Designing a nanobody against an FCP1 homology domain protein

Our target is an FCP1 homology domain-containing protein from Candidatus Thioglobus sp., and the sequence we use may be just one domain of it. The site runs from a strand carrying Phe115 and Arg116, through a loop spanning Ile117 to Asp129, into a helix bearing Thr131, Glu132 and Gln135.

Here is the target: MGKVMHIYFDLDNTLIDEKGETVRPGIFELLDSFKDNGIKLSIWTASVRERAEPILGELKLRPYFSDVVYRDDYDPDATWGSSRPKDIRFGDGDMLIDDSHNHIDFVKSIGRKGFRITPYISFIDPNPDPTELEQIHTIVLPDVPFKIKRDPWIKRTFKTLFRKKKKLPLWIN

And here is the starting nanobody: DVQLQESGGGLVQAGGSLRLSCAASGSLLDMDIVGWWRQAPGKEREFVARINLNDIIRLADSVKGRFTISIDSAENTLALQMNRLKPEDTAVYYCFAYGGRVYWGQGTQVTVSS

In silico complex, binder last:
């Protein structure tokens, strides 16, 4: 169990919500602490560059990461439904943070660390509690104090997403 | 496909207790998020409680110290223990689960008389 010096993050439902519109609350605090302590940060996403690159720019995420691996880079033929694993050894990655059990199981099977984070789904939980991010920080930097100030729980409706209408049945499925 | 069915609602005096149960047709432990929302008449639906895939519990501020959420894995049920009930807790309570998509129960009425 070596020291973690290079972390790969998934993008969708890990750093950003299901729509690519908001950043998971507490992420910037986590990334700041990691960079301040010399941790190299990269993204590995199953999203294609054409979609993900603008999102990273608009949401101010791109400057935190030394490298981004897009689907085009590691699985360009995914149109056949095949999915290659996120083999973080190719970038000398020590740890993967991802909401997918398959990718986490893979990196653990090759002797690397993985943390399966609860998917960030903003229409269900727009202000998720930061405990998972604090757990990740403890794994990576056990001797560095870290606490995310908890934002108050704020009820969210679809008003922000739709502007004019919301109904409970639209949330089912 | 997962079906959720709530039970345990009813009429109770203020200060009383109720235990809601949500039976699931699929394993609740395989879900990423399970929990409860509620909706009072004429109000927006509001969050009550959830357990995430790392077993971290979150409760709404309005119910902390009074409500407890738990999973009974042997029964495959999600429970909401509601103590020291207030008239403001009157609502339809919905069980939900998320595992790639969201699943909702039909709801159970809780009415707290003053």
């Amino acid at each position: 169990m070596g020291k973690v010096m290079h972390i790969y993050f998934d993008l969708d439902n890990t750093l950003i919500d299901e729509k690519g519109e908001t950043v998971r609350p507490g992420i910037f605090e986590l990334l700041d602490s990691f960079k301040d302590n010399g941790i190299k940060l990269s993204i590995w996403t199953a999203s294609v560059r054409e979609r993900a690159e603008p999102i990273l720019g608009e949401l101010k995420l791109r400057p935190y990461f030394s490298d981004v691996v897009y689907r085009d880079d590691y699985d360009p033929d995914a149109t056949w439904g095949s999915s290659r694993p996120k083999d973080i050894r190719f970038g000398d990655g020590d740890m993967l943070i991802d909401d997918s059990h398959n990718h986490i199981d893979f990196v653990k099977s090759i002797g690397r660390k993985g943390f399966r984070i609860t998917p960030y789904i903003s229409f269900i939980d727009p202000n998720p509690d930061p405990t998972e991010l604090e757990q990740i920080h403890t794994i990576v930097l056990p001797d560095v104090p870290f606490k995310i100030k908890r934002d108050p729980w704020i009820k969210r409706t679809f008003k922000t997403l739709f502007r004019k209408k919301k109904k409970l049945p639209l949330w089912i499925n | 496909d997962v079906q959720l069915q709530e039970s345990g609602g009813g009429l109770v005096q203020a200060g009383g207790s109720l235990r809601l149960s949500c039976a699931a047709s699929g394993s609740l432990l395989d879900m990423d998020i399970v929990g409860w929302w509620r909706q009072a008449p004429g109000k927006e639906r509001e969050f009550v409680a959830r357990i995430n895939l790392n077993d971290i519990i979150r409760l709404a501020d309005s119910v902390k110290g009074r409500f407890t959420i738990s999973i009974d894995s042997a029964e495959n049920t999600l429970a909401l223990q509601m103590n020291r009930l207030k008239p403001e807790d009157t609502a339809v309570y919905y069980c939900f689960a998320y595992g790639g998509r969201v699943y909702w129960g039909q709801g159970t009425q809780v009415t707290v008389s003053s």

We number sequentially along each chain, without an antibody numbering scheme. Nothing you will see is measured: every structure and every effect on binding is a prediction. Each variant is built on the running best and compared with it.

1. We begin with D32L/I33L, in CDR1, and predicted affinity is far lower. The binder's Asp32 forms a salt bridge with the target's Arg116 and rests against Pro119, while the binder's Ile33 lies against Thr118. With leucine at both positions, no reliable binding pose emerges. Losing the charge pair is a plausible cause, but this variant cannot separate the two changes.

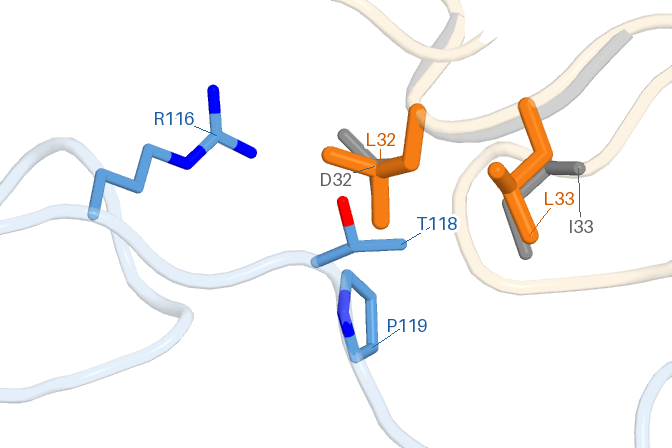
D32L/I33L laid onto the earlier pose near Arg116, Thr118 and Pro119, with old side chains gray, new ones orange and target residues blue. Each close-up shows one of several predicted models, with close polar atoms joined by dashes; the text follows the consensus of the predictions, so the two can differ.

2. I33G is computed to be strongly unfavorable. Glycine removes the side chain that touches the target's Thr118, and the complex can no longer be modelled with confidence. It also makes a backbone more flexible, so we may be losing the shape of CDR1 along with the contact.

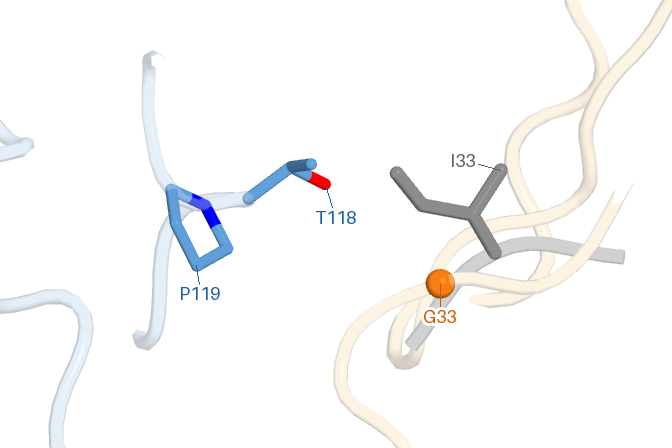
I33G beside the target's Thr118 and Pro119.

3. Moving to CDR3, Y98R gives much lower predicted affinity. The tyrosine lies across the target's Pro119, Ile121 and Ile124, and with arginine the binder's placement becomes uncertain. That nonpolar patch presumably suits a flat aromatic ring better than a flexible, charged side chain.

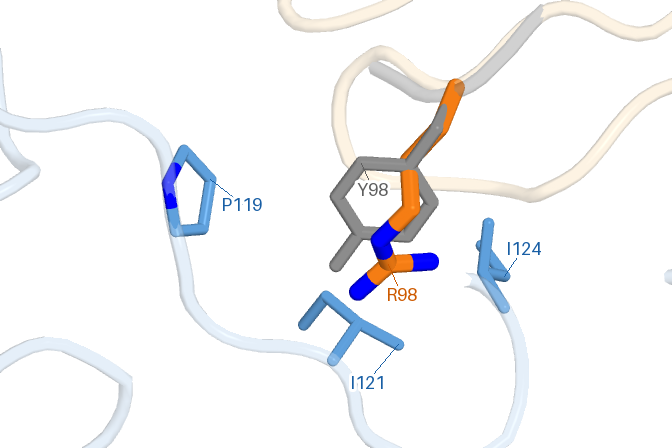
Y98R laid onto the earlier pose, with the target's Pro119, Ile121 and Ile124.

4. With D32R, predicted affinity drops sharply. The aspartate that pairs with the target's Arg116 becomes a positive residue itself, and no convincing pose remains. The natural reading is that we have traded attraction for repulsion.

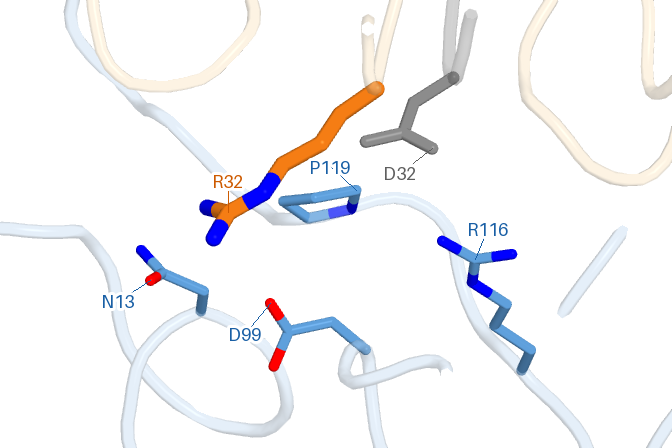
D32R with the target's Asn13, Asp99, Arg116 and Pro119.

5. In CDR2, I56Y is computed to be very unfavorable. The isoleucine sits against the target's helix at Thr131 and Glu132, whereas tyrosine leaves us without a dependable model of the complex. Perhaps the ring is too large for that space.

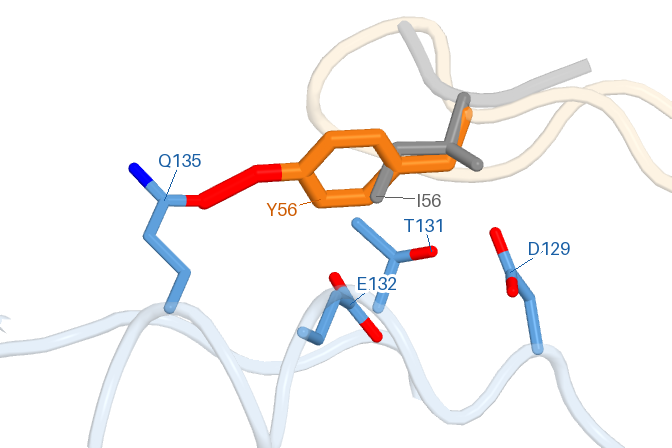
I56Y near the target's Asp129, Thr131, Glu132 and Gln135.

6. Now take D32L alone: predicted affinity is far lower, and the pose is unresolved. So this half of our first variant is enough to do the damage. Leucine could in principle rest on the target's Pro119, but it cannot pair with Arg116. Together with D32R, this suggests that the negative charge is what matters here.

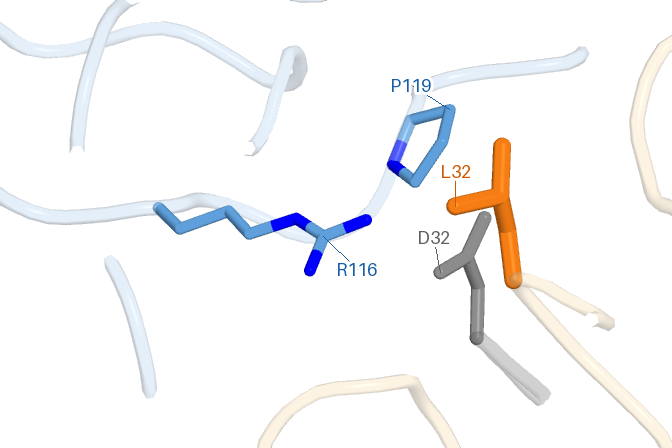
D32L facing the target's Arg116 and Pro119.

7. L53Y comes out as strongly unfavorable in the computation. The binder's Leu53 nestles against the target's Arg116, Ile117 and Thr118, and makes a backbone hydrogen bond with Thr118. With tyrosine, no clear binding mode appears. A bulkier side chain may hold the chains too far apart for that close fit.

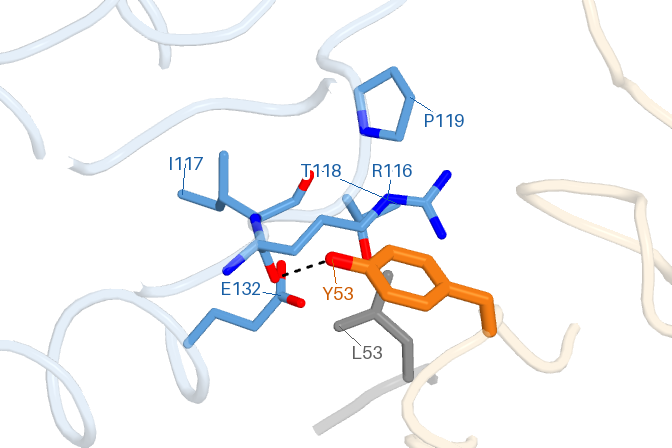
L53Y among the target's Arg116, Ile117, Thr118, Pro119 and Glu132.

8. For R50L, also in CDR2, predicted affinity is far higher. Arg50 forms a salt bridge with the target's Asp125, and leucine simply packs against that residue. Elsewhere, the binder's Ile56 gains contact with Asp129, its Arg45 leaves the target's Trp171, and its Arg58 loses a hydrogen bond to the Asn127 backbone. Why would giving up a salt bridge help? The binder's Arg58 now pairs with Asp125, so one possibility is that a smaller, neutral residue relieves crowding between the arginines. This becomes the running best.

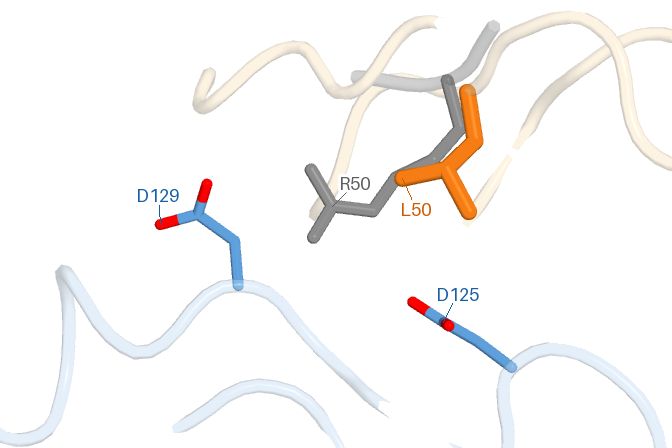
R50L with the target's Asp125 and Asp129.

9. I56G makes predicted affinity much lower. The isoleucine now touches the target's Asp129, Thr131 and Glu132; glycine has no side chain to offer them, and the model cannot settle on a pose. Since tyrosine also fares badly, this position seems to need a side chain of intermediate size.

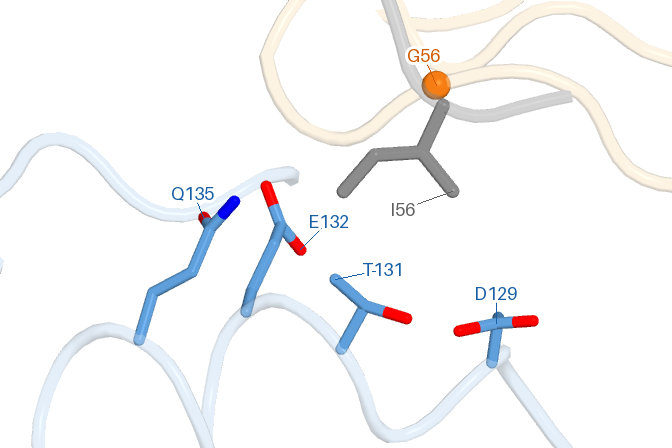
I56G laid onto the earlier pose, near the target's Asp129, Thr131, Glu132 and Gln135.

10. N54D is computed to be highly unfavorable. The binder's Asn54 hydrogen-bonds to the backbone of the target's Arg116 and to Glu132, against which it also packs. Aspartate has nearly the same shape, yet yields no trustworthy complex. It lacks the amide's hydrogen-bond donor and would put a negative charge beside a glutamate, either of which could explain the result.

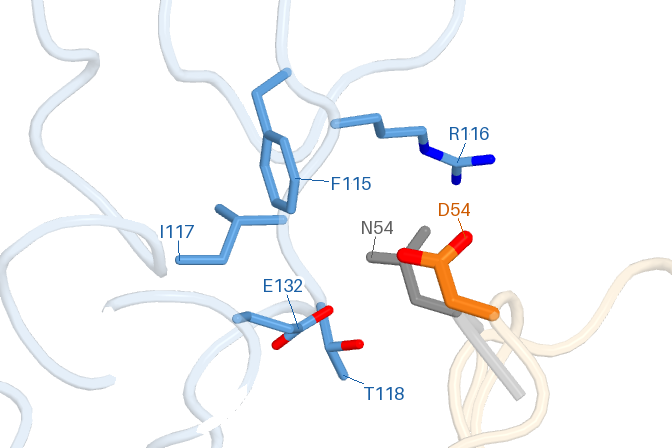
N54D laid onto the earlier pose, with the target's Phe115, Arg116, Ile117, Thr118 and Glu132.

11. Next comes R58K/G99K, and predicted affinity is higher. In CDR2, Arg58 pairs with the target's Asp125 and touches Asp129, but also lies near the like charge of Arg150. As the pose shifts, lysine keeps the salt bridge, hydrogen-bonds to the Asn127 backbone and is no longer close to Arg150. Position 99, in CDR3, makes no consistent target contact as either glycine or lysine. The contacts point toward position 58, though this variant alone cannot assign the credit. We carry both changes forward.

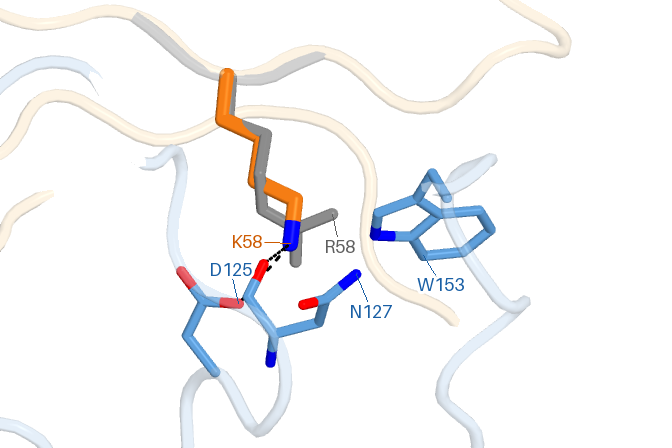
R58K with the target's Asp125, Asn127 and Trp153, the old binder laid onto the new pose.

12. With Y98N, predicted affinity falls a long way. In the running best, the tyrosine covers the target's Ile121 and Ile124. Asparagine only grazes Pro119 and Ile121, and the binder moves. Like the arginine result, this suggests that the patch wants a broad, largely nonpolar partner.

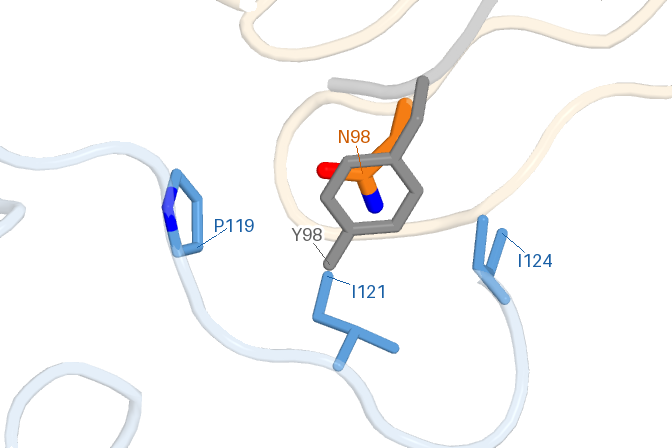
Y98N beside the target's Pro119, Ile121 and Ile124.

13. N52K, in CDR2, is computed to be unfavorable. Asn52 touches the target's Thr118 and hydrogen-bonds to Glu132; lysine keeps the Thr118 contact but forms a salt bridge with Asp125 instead. The pose shifts, bringing the binder's Ile33, Asn54 and Lys58 against Ile124, Phe115 and Asp125, respectively. Meanwhile, its Leu50, Leu53 and Asn54 lose their packing against Asp125, Ile117 and Glu132. The added charge pair apparently does not repay the disturbance to CDR2.

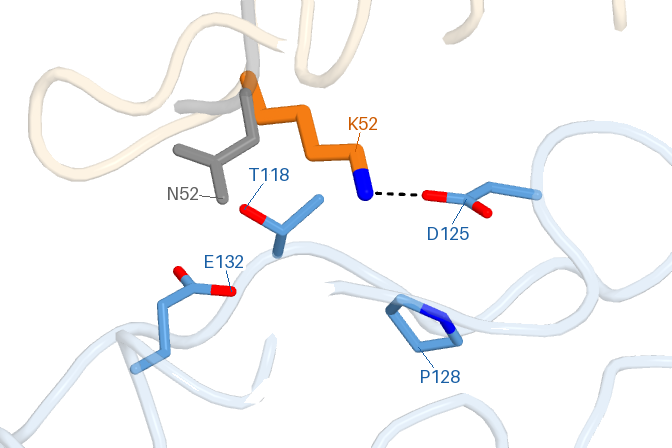
N52K with the target's Thr118, Asp125, Pro128 and Glu132.

14. Back in CDR3, V102S gives higher predicted affinity. Valine packs against the target's Phe123 and Ile124, while serine only brushes them, so the local contacts do not explain the gain. But the pose shifts, and the binder's framework residue Trp37 now meets Ile124. The smaller side chain may be making room for that approach. We keep this as the running best.

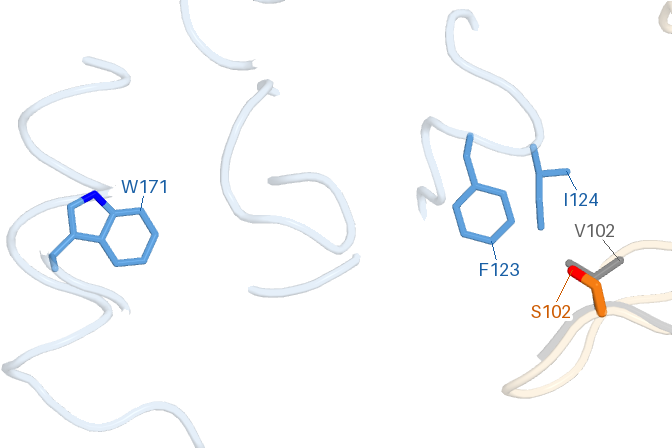
V102S near the target's Phe123, Ile124 and Trp171.

15. K58R restores the original arginine, and predicted affinity is lower. Both residues form a salt bridge with the target's Asp125. Arginine adds packing against Asp125 and Asp129, but loses the hydrogen bond to the Asn127 backbone and again sits near Arg150. Because the binder's Lys99 stays in place, we can now say that lysine at 58 is favored in its own right, probably for that hydrogen bond and less repulsion.

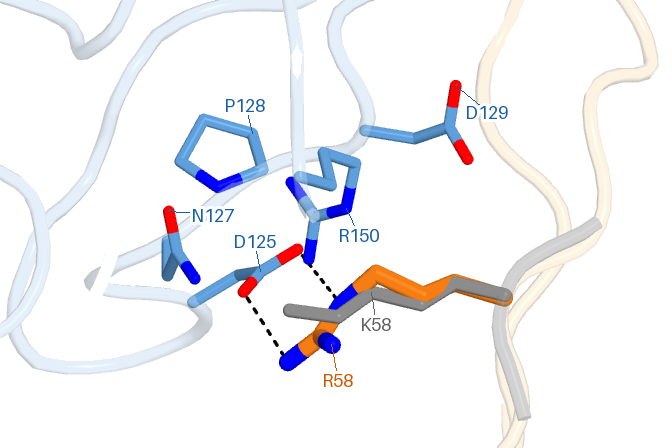
K58R with the target's Asp125, Asn127, Pro128, Asp129 and Arg150.

16. N54G is computed to be severely unfavorable. Glycine removes the amide that links the target's Arg116 backbone and Glu132, and no credible pose is found. It introduces no charge, so repulsion cannot be the whole story at this position; the asparagine's own interactions appear to matter.

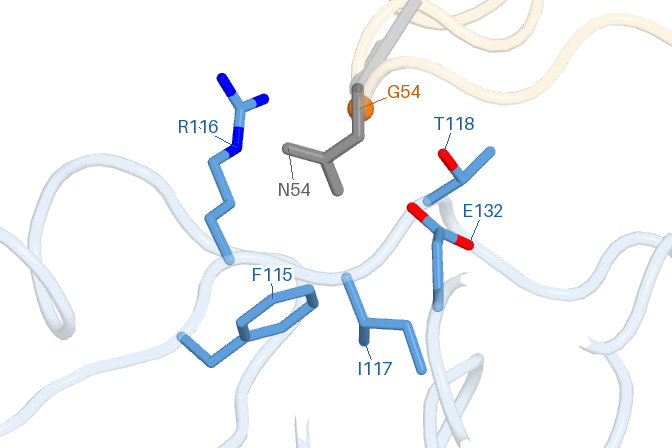
N54G laid onto the earlier pose, near the target's Phe115, Arg116, Ile117, Thr118 and Glu132.

The best design overall is therefore variant 14, carrying R50L/R58K/G99K/V102S. Its interface is modelled with confidence, and its predicted affinity is far higher than that of the starting nanobody.

Here is its sequence: DVQLQESGGGLVQAGGSLRLSCAASGSLLDMDIVGWWRQAPGKEREFVALINLNDIIKLADSVKGRFTISIDSAENTLALQMNRLKPEDTAVYYCFAYKGRSYWGQGTQVTVSS

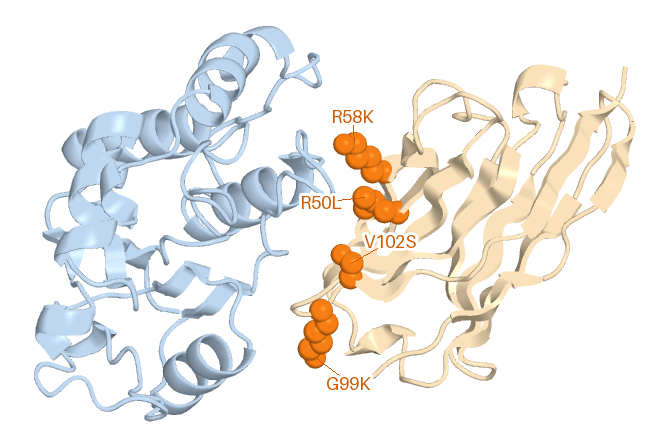
The whole final complex, with the target pale blue, the binder pale orange and side chains that differ from the start as orange spheres.

So what does this target want from a binder? Around its Arg116 and Thr118, the predictions favor an acidic residue at binder position 32, isoleucine at 33, asparagine at 52 and a snug leucine at 53. Toward the helix, they favor a neutral amide at 54 and a medium-sized nonpolar side chain at 56. Facing the target's Asp125, they prefer leucine at 50, with lysine at 58 supplying the salt bridge.

On the target's Ile121 and Ile124, the predictions favor the aromatic ring of the binder's Tyr98, with a small serine nearby at 102. The binder's Trp37 and Phe96 also contact Ile124, though neither is varied here, and the contribution of Lys99 remains unknown.

As for what to avoid, the predictions argue against removing the negative charge at 32 or adding one at 54, against glycine at 33, 54 or 56, against tyrosine at 53 or 56, and against arginine or asparagine at 98. They also discourage crowding Asp125 with positive residues: a single well-placed lysine is the favored partner.